Scientist: The target is a bacterial transcription factor zinc-finger domain-containing protein: MKCPKCGTENMEVFSVRKVAVERCSSCGGIWFDARELSQLLDQDARHVASLRRGSVNVQLEGKKGFCPRDGAELLRVYSSIDHSVILDACAECRGIWLDGGEFEKLFTAPQS

The starting binder is: NIMKKVKEKKDGLAKLEEKDFTLYPLLEKDKKGNYEFQAIIKLKNKPEIYFFIHPKAKSLEEIDKRLEKFIKKIQ

Predicted starting complex, target first:
């Protein structure tokens, strides 16, 4: 799998609560297939600690990304949870890319 | 009712066109019987802005309520 943002072949699969996600070892971003992000945002903090780590890379924040499943350009999307977080989403396969540090922002955002 | 339209068009459409917005829905059920809804929303008066919502609830009525509230907020 090619990284949606940096284009390297350095994506690594790992499991969190039996959900397999892929992290780019070069830029620290994470690819979530359909429904996986919402499932993991519901987890206890102890169980998703590996997803909560990561650093913001400001040089990638505005960069266009491409879906690793179908190659389509990802849509730049504001999150309903925290409008300061911009996701990259595939309208076709419904996968989601988060830059490094963005999972933590969504996980800790106030909910009502 | 937006969620009624989503359920009716689920098999044949990747998107739902409304008067003021376009919705790109994904509706599933988890193993516990909860509805998991994800959607990308494009407002027609803000053509370069997309929004993402992912409510989870035991009823489509609650998802519909959250979706309508969010859409009113971002317009």
């Amino acid at each position: 799998m090619k990284c949606p943002k940096c284009g390297t072949e350095n994506m690594e699969v790992f499991s969190v609560r039996k959900v397999a996600v892929e992290r780019c070892s070069s830029c620290g971003g994470i690819w979530f297939d359909a429904r996986e992000l919402s499932q993991l945002l519901d987890q206890d903090a102890r169980h998703v600690a590996s997803l909560r780590r990561g650093s913001v890379n400001v040089q990638l924040e505005g960069k266009k990304g491409f879906c690793p499943r179908d190659g389509a350009e990802l849509l730049r999307v504001y999150s309903s949870i925290d409008h300061s977080v911009i996701l990259d989403a595939c309208a076709e396969c419904r996968g989601i890319w988060l830059d490094g540090g963005e999972f933590e922002k969504l996980f800790t955002a106030p909910q009502s | 009712n937006i969620m009624k339209k989503v359920k009716e068009k689920k098999d044949g459409l990747a998107k739902l066109e409304e008067k003021d917005f376009t919705l790109y829905p994904l509706l599933e059920k988890d193993k516990k019987g909860n509805y998991e809804f994800q959607a990308i929303i494009k407002l027609k008066n803000k053509p370069e802005i997309y929004f993402f919502i992912h409510p989870k609830a035991k009823s489509l009525e609650e998802i519909d309520k959250r979706l309508e509230k969010f859409i009113k907020k971002i317009q």

Colleague: Every structure and outcome here is a computed prediction, not a laboratory measurement.

Scientist: Binder F52, on strand 4, packs against target V77, L87 and I96. What does F52Y do to predicted binding?

Colleague: Essentially nothing. Tyrosine loses V77 but keeps L87, I96 and the backbone bonds to target Y78 and S80, so the hydroxyl seems tolerated. F52 stays.

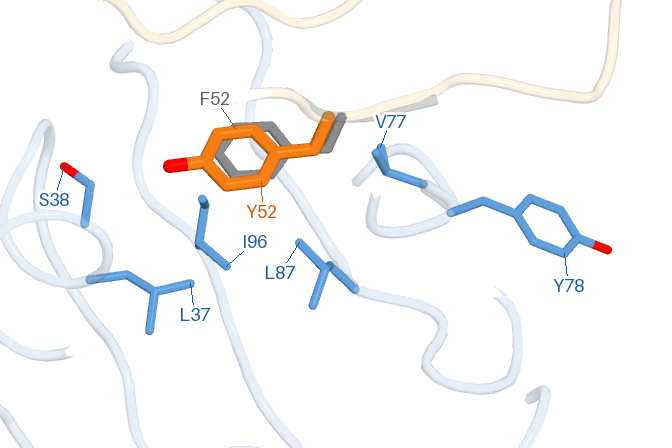
F52Y near target V77, L87 and I96, with the old side chain gray, the new one orange and target residues blue. Throughout, dashed lines are the polar contacts of just the one model drawn; a bond that most other predictions lack is treated as absent in the text.

Scientist: Binder I40, on strand 3, touches target A89. Is the predicted effect of I40L positive, negative or null?

Colleague: Null. Leucine also reaches target V77, but one aliphatic side chain apparently serves as well as the other. I40 stays.

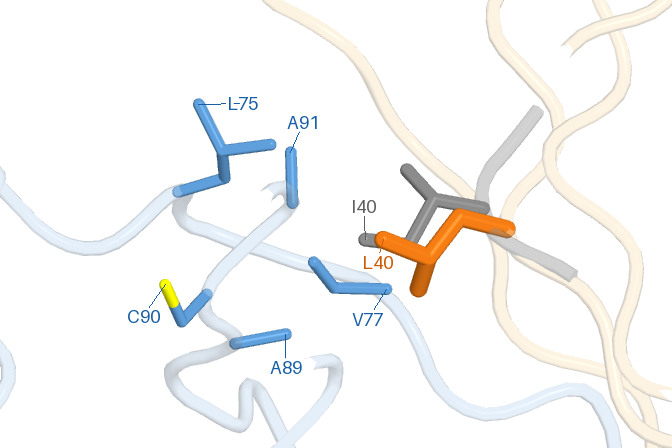
I40L beside target V77 and A89.

Scientist: Binder E36, also on strand 3, forms a salt bridge with target R35. What is the expected outcome of E36R?

Colleague: Greatly improved binding, making this the running best. Arginine bridges to target D42 and packs on S38 and Q39, so a long, positive side chain probably suits this helix. The pose also shifts, with binder I49 now pairing with target Y78, so the gain may extend beyond one salt bridge.

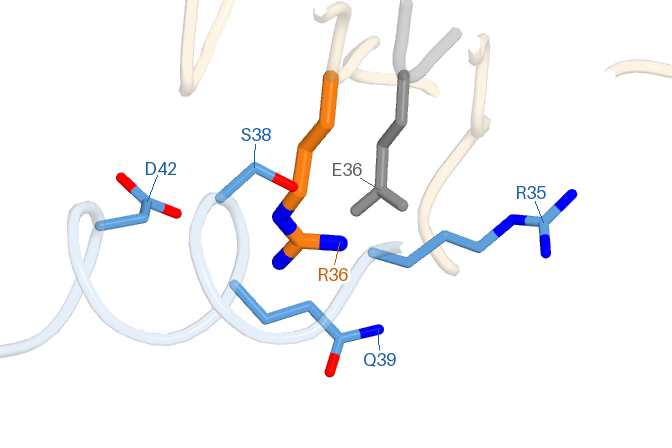
E36R with target R35, S38, Q39 and D42.

Scientist: The next candidate combines L13F, Y24V and I49D. Binder L13 and Y24 contact target R94, while I49 packs on target L75 and V77. How does it stack up against the running best?

Colleague: Roughly level in the prediction, so it is set aside. F13 and V24 still contact R94. D49 loses the backbone pairing and rests against Y78, but binder Y50 takes over L75 and V77 in a shifted pose, perhaps compensating.

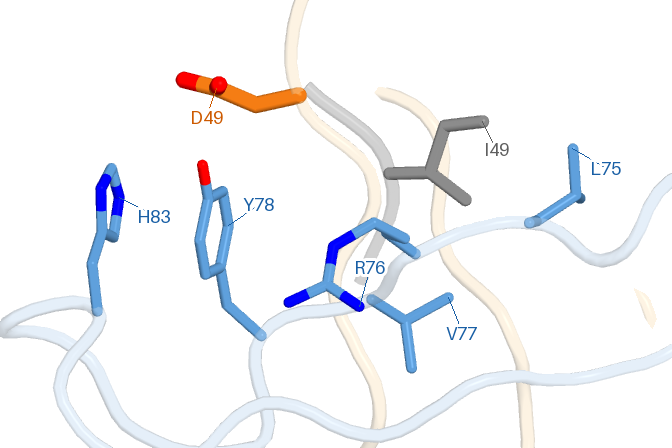
I49D near target L75, V77 and Y78.

Scientist: Now L13P, L26E and E28S. Binder L13, on strand 1, bonds to target R94. On strand 2, L26 touches target A34 and R35, and E28 touches R35 and Q39. Is tighter binding predicted?

Colleague: No, weaker, so none is kept. E26 bonds to R35's backbone, but P13 only grazes R94, S28 has no lasting contact, and binder Y24 lets go as the pose moves. Proline lacks a backbone NH and may disturb the strand, though no single mutation can be blamed.

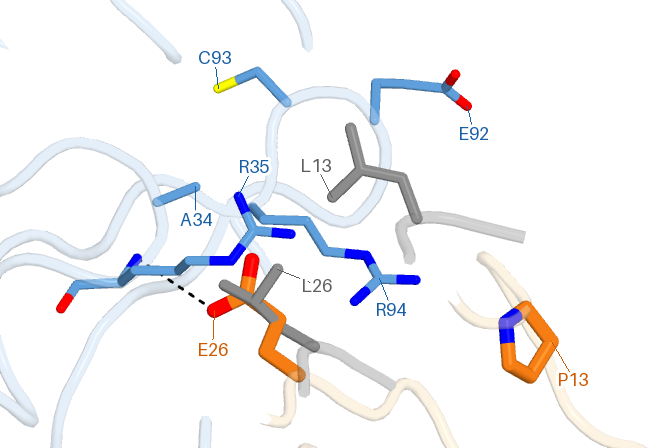
L26E and L13P near target A34, R35 and R94.

Scientist: Binder P55, in a loop, rests on target L41. What is the predicted verdict on P55A?

Colleague: Neutral. Alanine loses the contact and the pose shifts, suggesting that this packing contributes little. Proline stays.

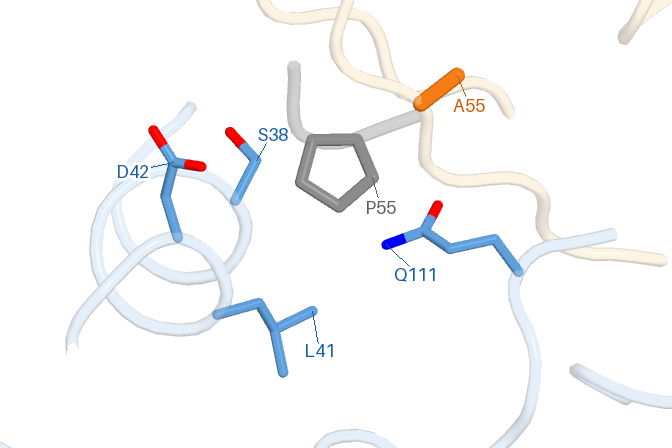
P55A near target S38, L41 and D42.

Scientist: Binder L13 both packs on target R94 and bonds to it through the backbone. What consequence does L13Q have?

Colleague: Predicted binding is unchanged, and leucine stays. Glutamine keeps the backbone bond and trades the packing for a hydrogen bond to target R35, apparently an even exchange.

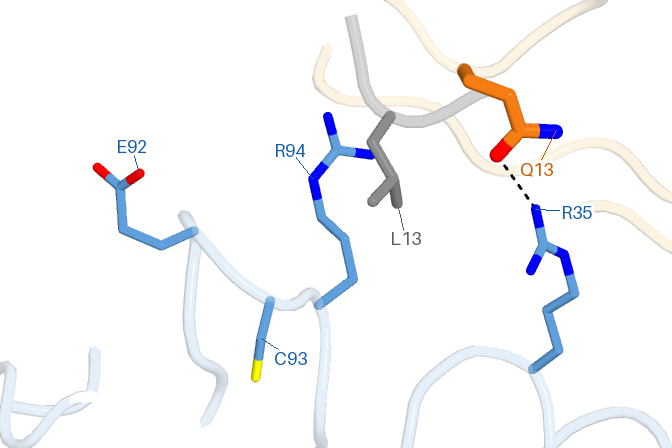
L13Q with target R35 and R94.

Scientist: Binder R66, on helix 2, hydrogen-bonds to the backbone of target S112. Does R66L help, hurt or do nothing?

Colleague: Nothing notable is predicted, so arginine stays. Leucine merely packs there. A bond to the target's chain end, which is probably mobile, may be worth little.

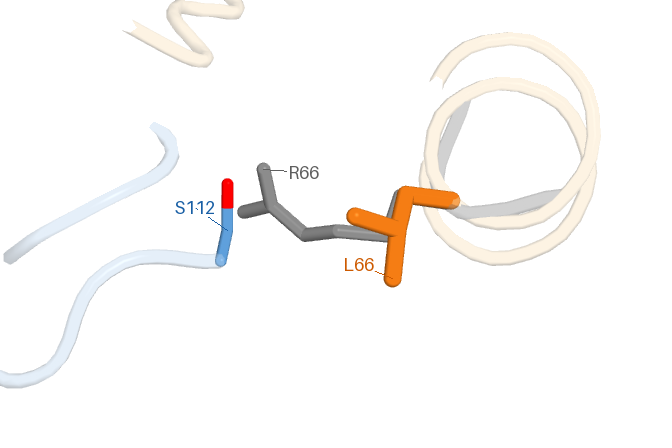
R66L beside target S112.

Scientist: What is expected of I49D alone, given that isoleucine covers target L75 and V77 and pairs with Y78?

Colleague: Probably unchanged binding, so I49 stays. Again the pose shifts, aspartate rests on Y78, and binder Y50 covers the hydrophobic pair. The strand seems able to sit in more than one way.

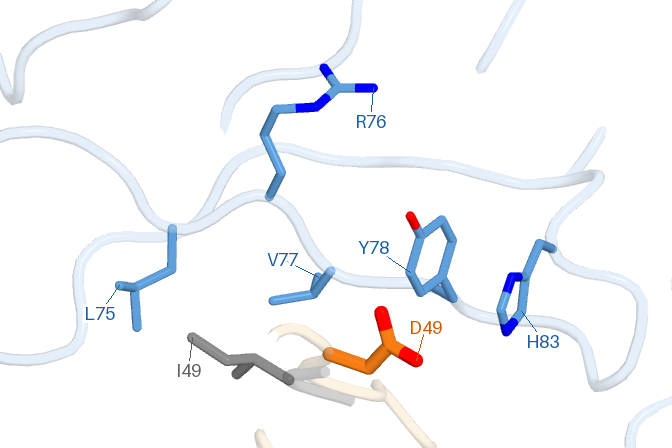
I49D alone, near target L75, V77 and Y78.

Scientist: Binder K73, on helix 2, only brushes target H83. How does K73L compare with the running best?

Colleague: About level in predicted binding, and it is dropped. Leucine is just as marginal, probably too peripheral to matter.

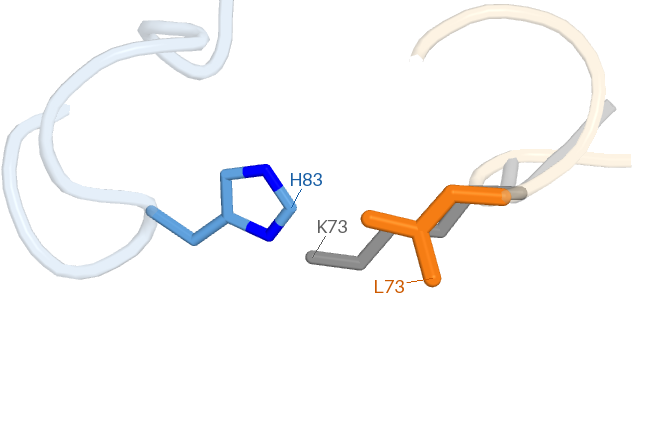
K73L near target H83.

Scientist: Does L13F alone, replacing the leucine against target R94, give tighter predicted binding?

Colleague: No, about the same, so it isn't kept. Phenylalanine preserves both packing and backbone bond, and the ring adds nothing evident.

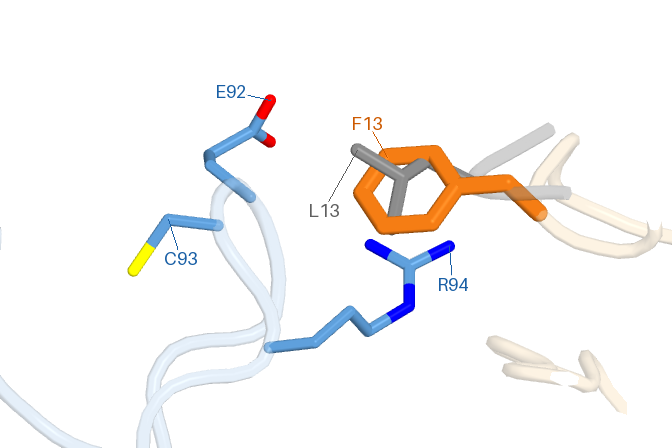
L13F beside target E92, C93 and R94.

Scientist: Binder E28 packs on target R35 and hydrogen-bonds to Q39. What is your verdict on E28W?

Colleague: Favourable: predicted binding goes up, and this becomes the running best. Tryptophan packs on target R35 and S38, while binder R36 gains hydrogen bonds to S38. The broad ring plausibly suits arginine's long, flat-tipped side chain and may help position R36.

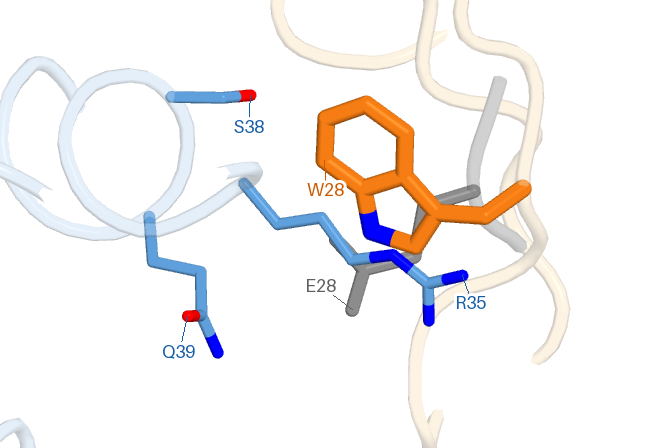
E28W with target R35, S38 and Q39.

Scientist: In this design, binder F52 just grazes target S80. What does F52Y do here?

Colleague: Predicted binding holds steady, and F52 stays. Tyrosine packs more consistently on S80, but that small contact seems to count for little.

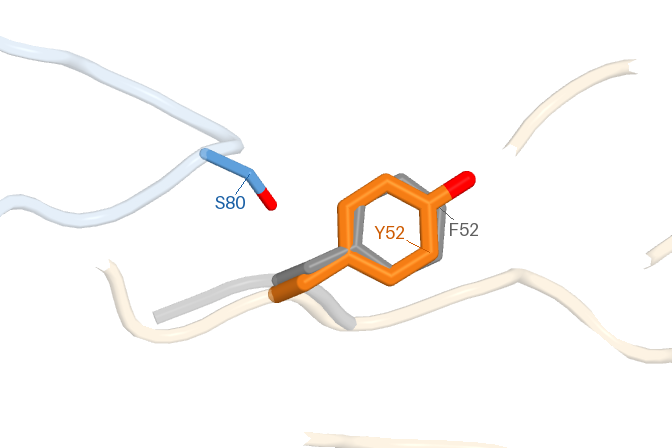
F52Y beside target S80.

Scientist: Next come L13M, Y24P and R36Y. Binder L13 holds target R94, Y24 brushes A91 and R94, and R36 bonds to target S38 and D42. Is the predicted effect positive, negative or null?

Colleague: Negative, so all are dropped. M13 loses contact, and P24 makes a backbone bond to R94 while binder P25 loses its own. Y36 hydrogen-bonds to D42 but cannot form a salt bridge. Losing that charge is a plausible cause, though it isn't isolated.

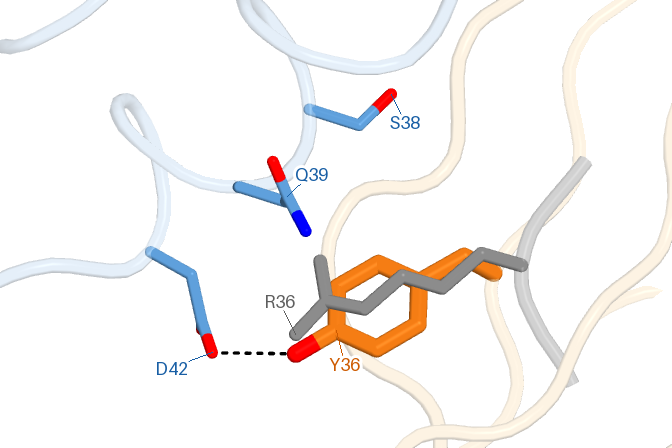
R36Y with target S38, Q39 and D42.

Scientist: Binder I49 now packs on target V77 and still pairs with Y78. What is expected of I49K?

Colleague: Probably diminished binding, so isoleucine stays. Lysine loses both interactions and leans on Y78 in a shifted pose. Aspartate gave those up without penalty in the earlier design, so that loss isn't a full explanation. Positive charge near target R76 might contribute.

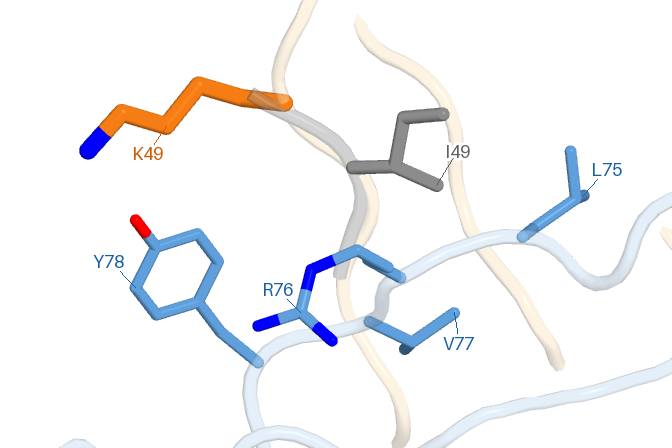
I49K near target R76, V77 and Y78.

Scientist: Consider L13K, P25F and K73E together. Binder L13 and P25 make backbone bonds to target R94, and K73 has no lasting contact. How does this candidate stack up?

Colleague: Ahead in predicted binding, so it becomes the running best. K13 packs on R94 and bonds to target E92's backbone, while binder A14 gains a backbone bond to R94. F25 keeps its bond, and E73 stays clear of the target. A better grip on this loop may explain the gain, but the credit can't be divided.

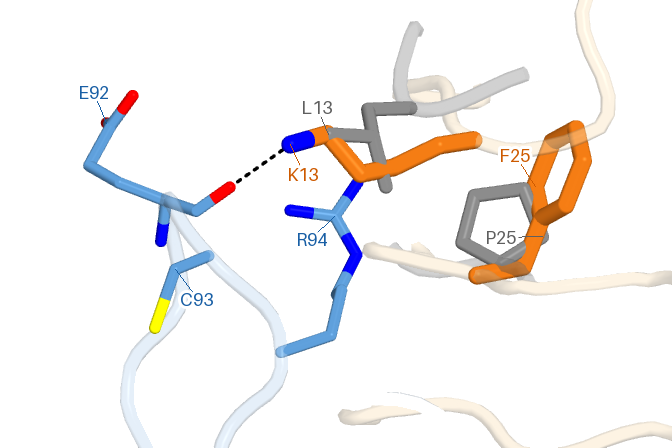
L13K and P25F beside target E92, C93 and R94.

Scientist: Binder D11, in a loop, makes no stable target contact. Is D11E predicted to bind more tightly?

Colleague: No, just as tightly, and D11 stays. Glutamate keeps the charge and doesn't engage the target either.

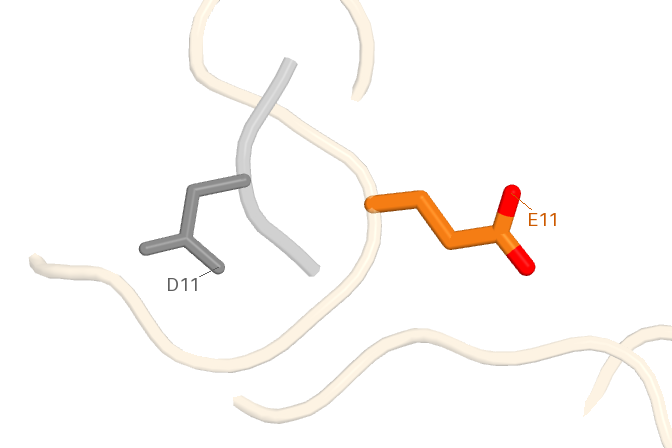
D11E, with the old binder laid onto the new pose and no target residue close enough to draw.

Scientist: Which design is best overall?

Colleague: The one carrying E36R, E28W, L13K, P25F and K73E, with a confidently modelled interface and far better predicted binding than the start: NIMKKVKEKKDGKAKLEEKDFTLYFLLWKDKKGNYRFQAIIKLKNKPEIYFFIHPKAKSLEEIDKRLEKFIKEIQ

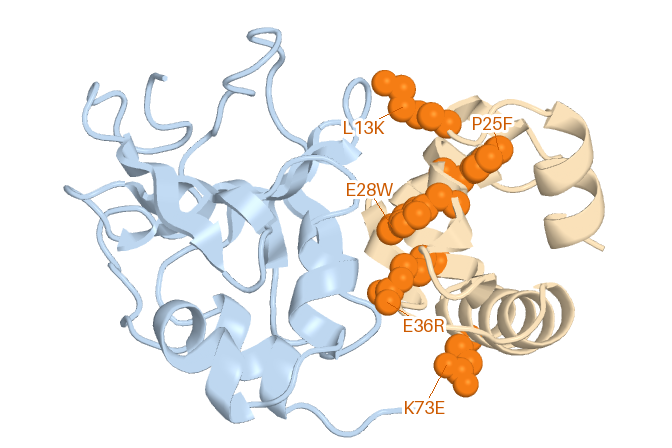
The final complex, with the target pale blue, the binder pale orange and changed side chains as orange spheres.

Scientist: So what does this target want from a binder?

Colleague: The predictions favor a strand paired with target Y78 and S80, with hydrophobic side chains at binder 40, 49 and 51 covering target L75, V77, L87, A89 and I96. On the helix side, they favor arginine at binder 36 for target S38 and D42, and a large aromatic at 28 against target R35. Binder K56 also bridges to D42. Around target E92 and R94, backbone bonds from binder 14 and 25 accompany lysine at 13, although leucine, phenylalanine and glutamine at 13 perform much like one another.

The predictions argue against lysine at binder 49 and, less certainly because other mutations came along, against proline at 13, serine at 28 or giving up R36. The single swaps at binder 11, 52, 55, 66 and 73 offer no predicted gain.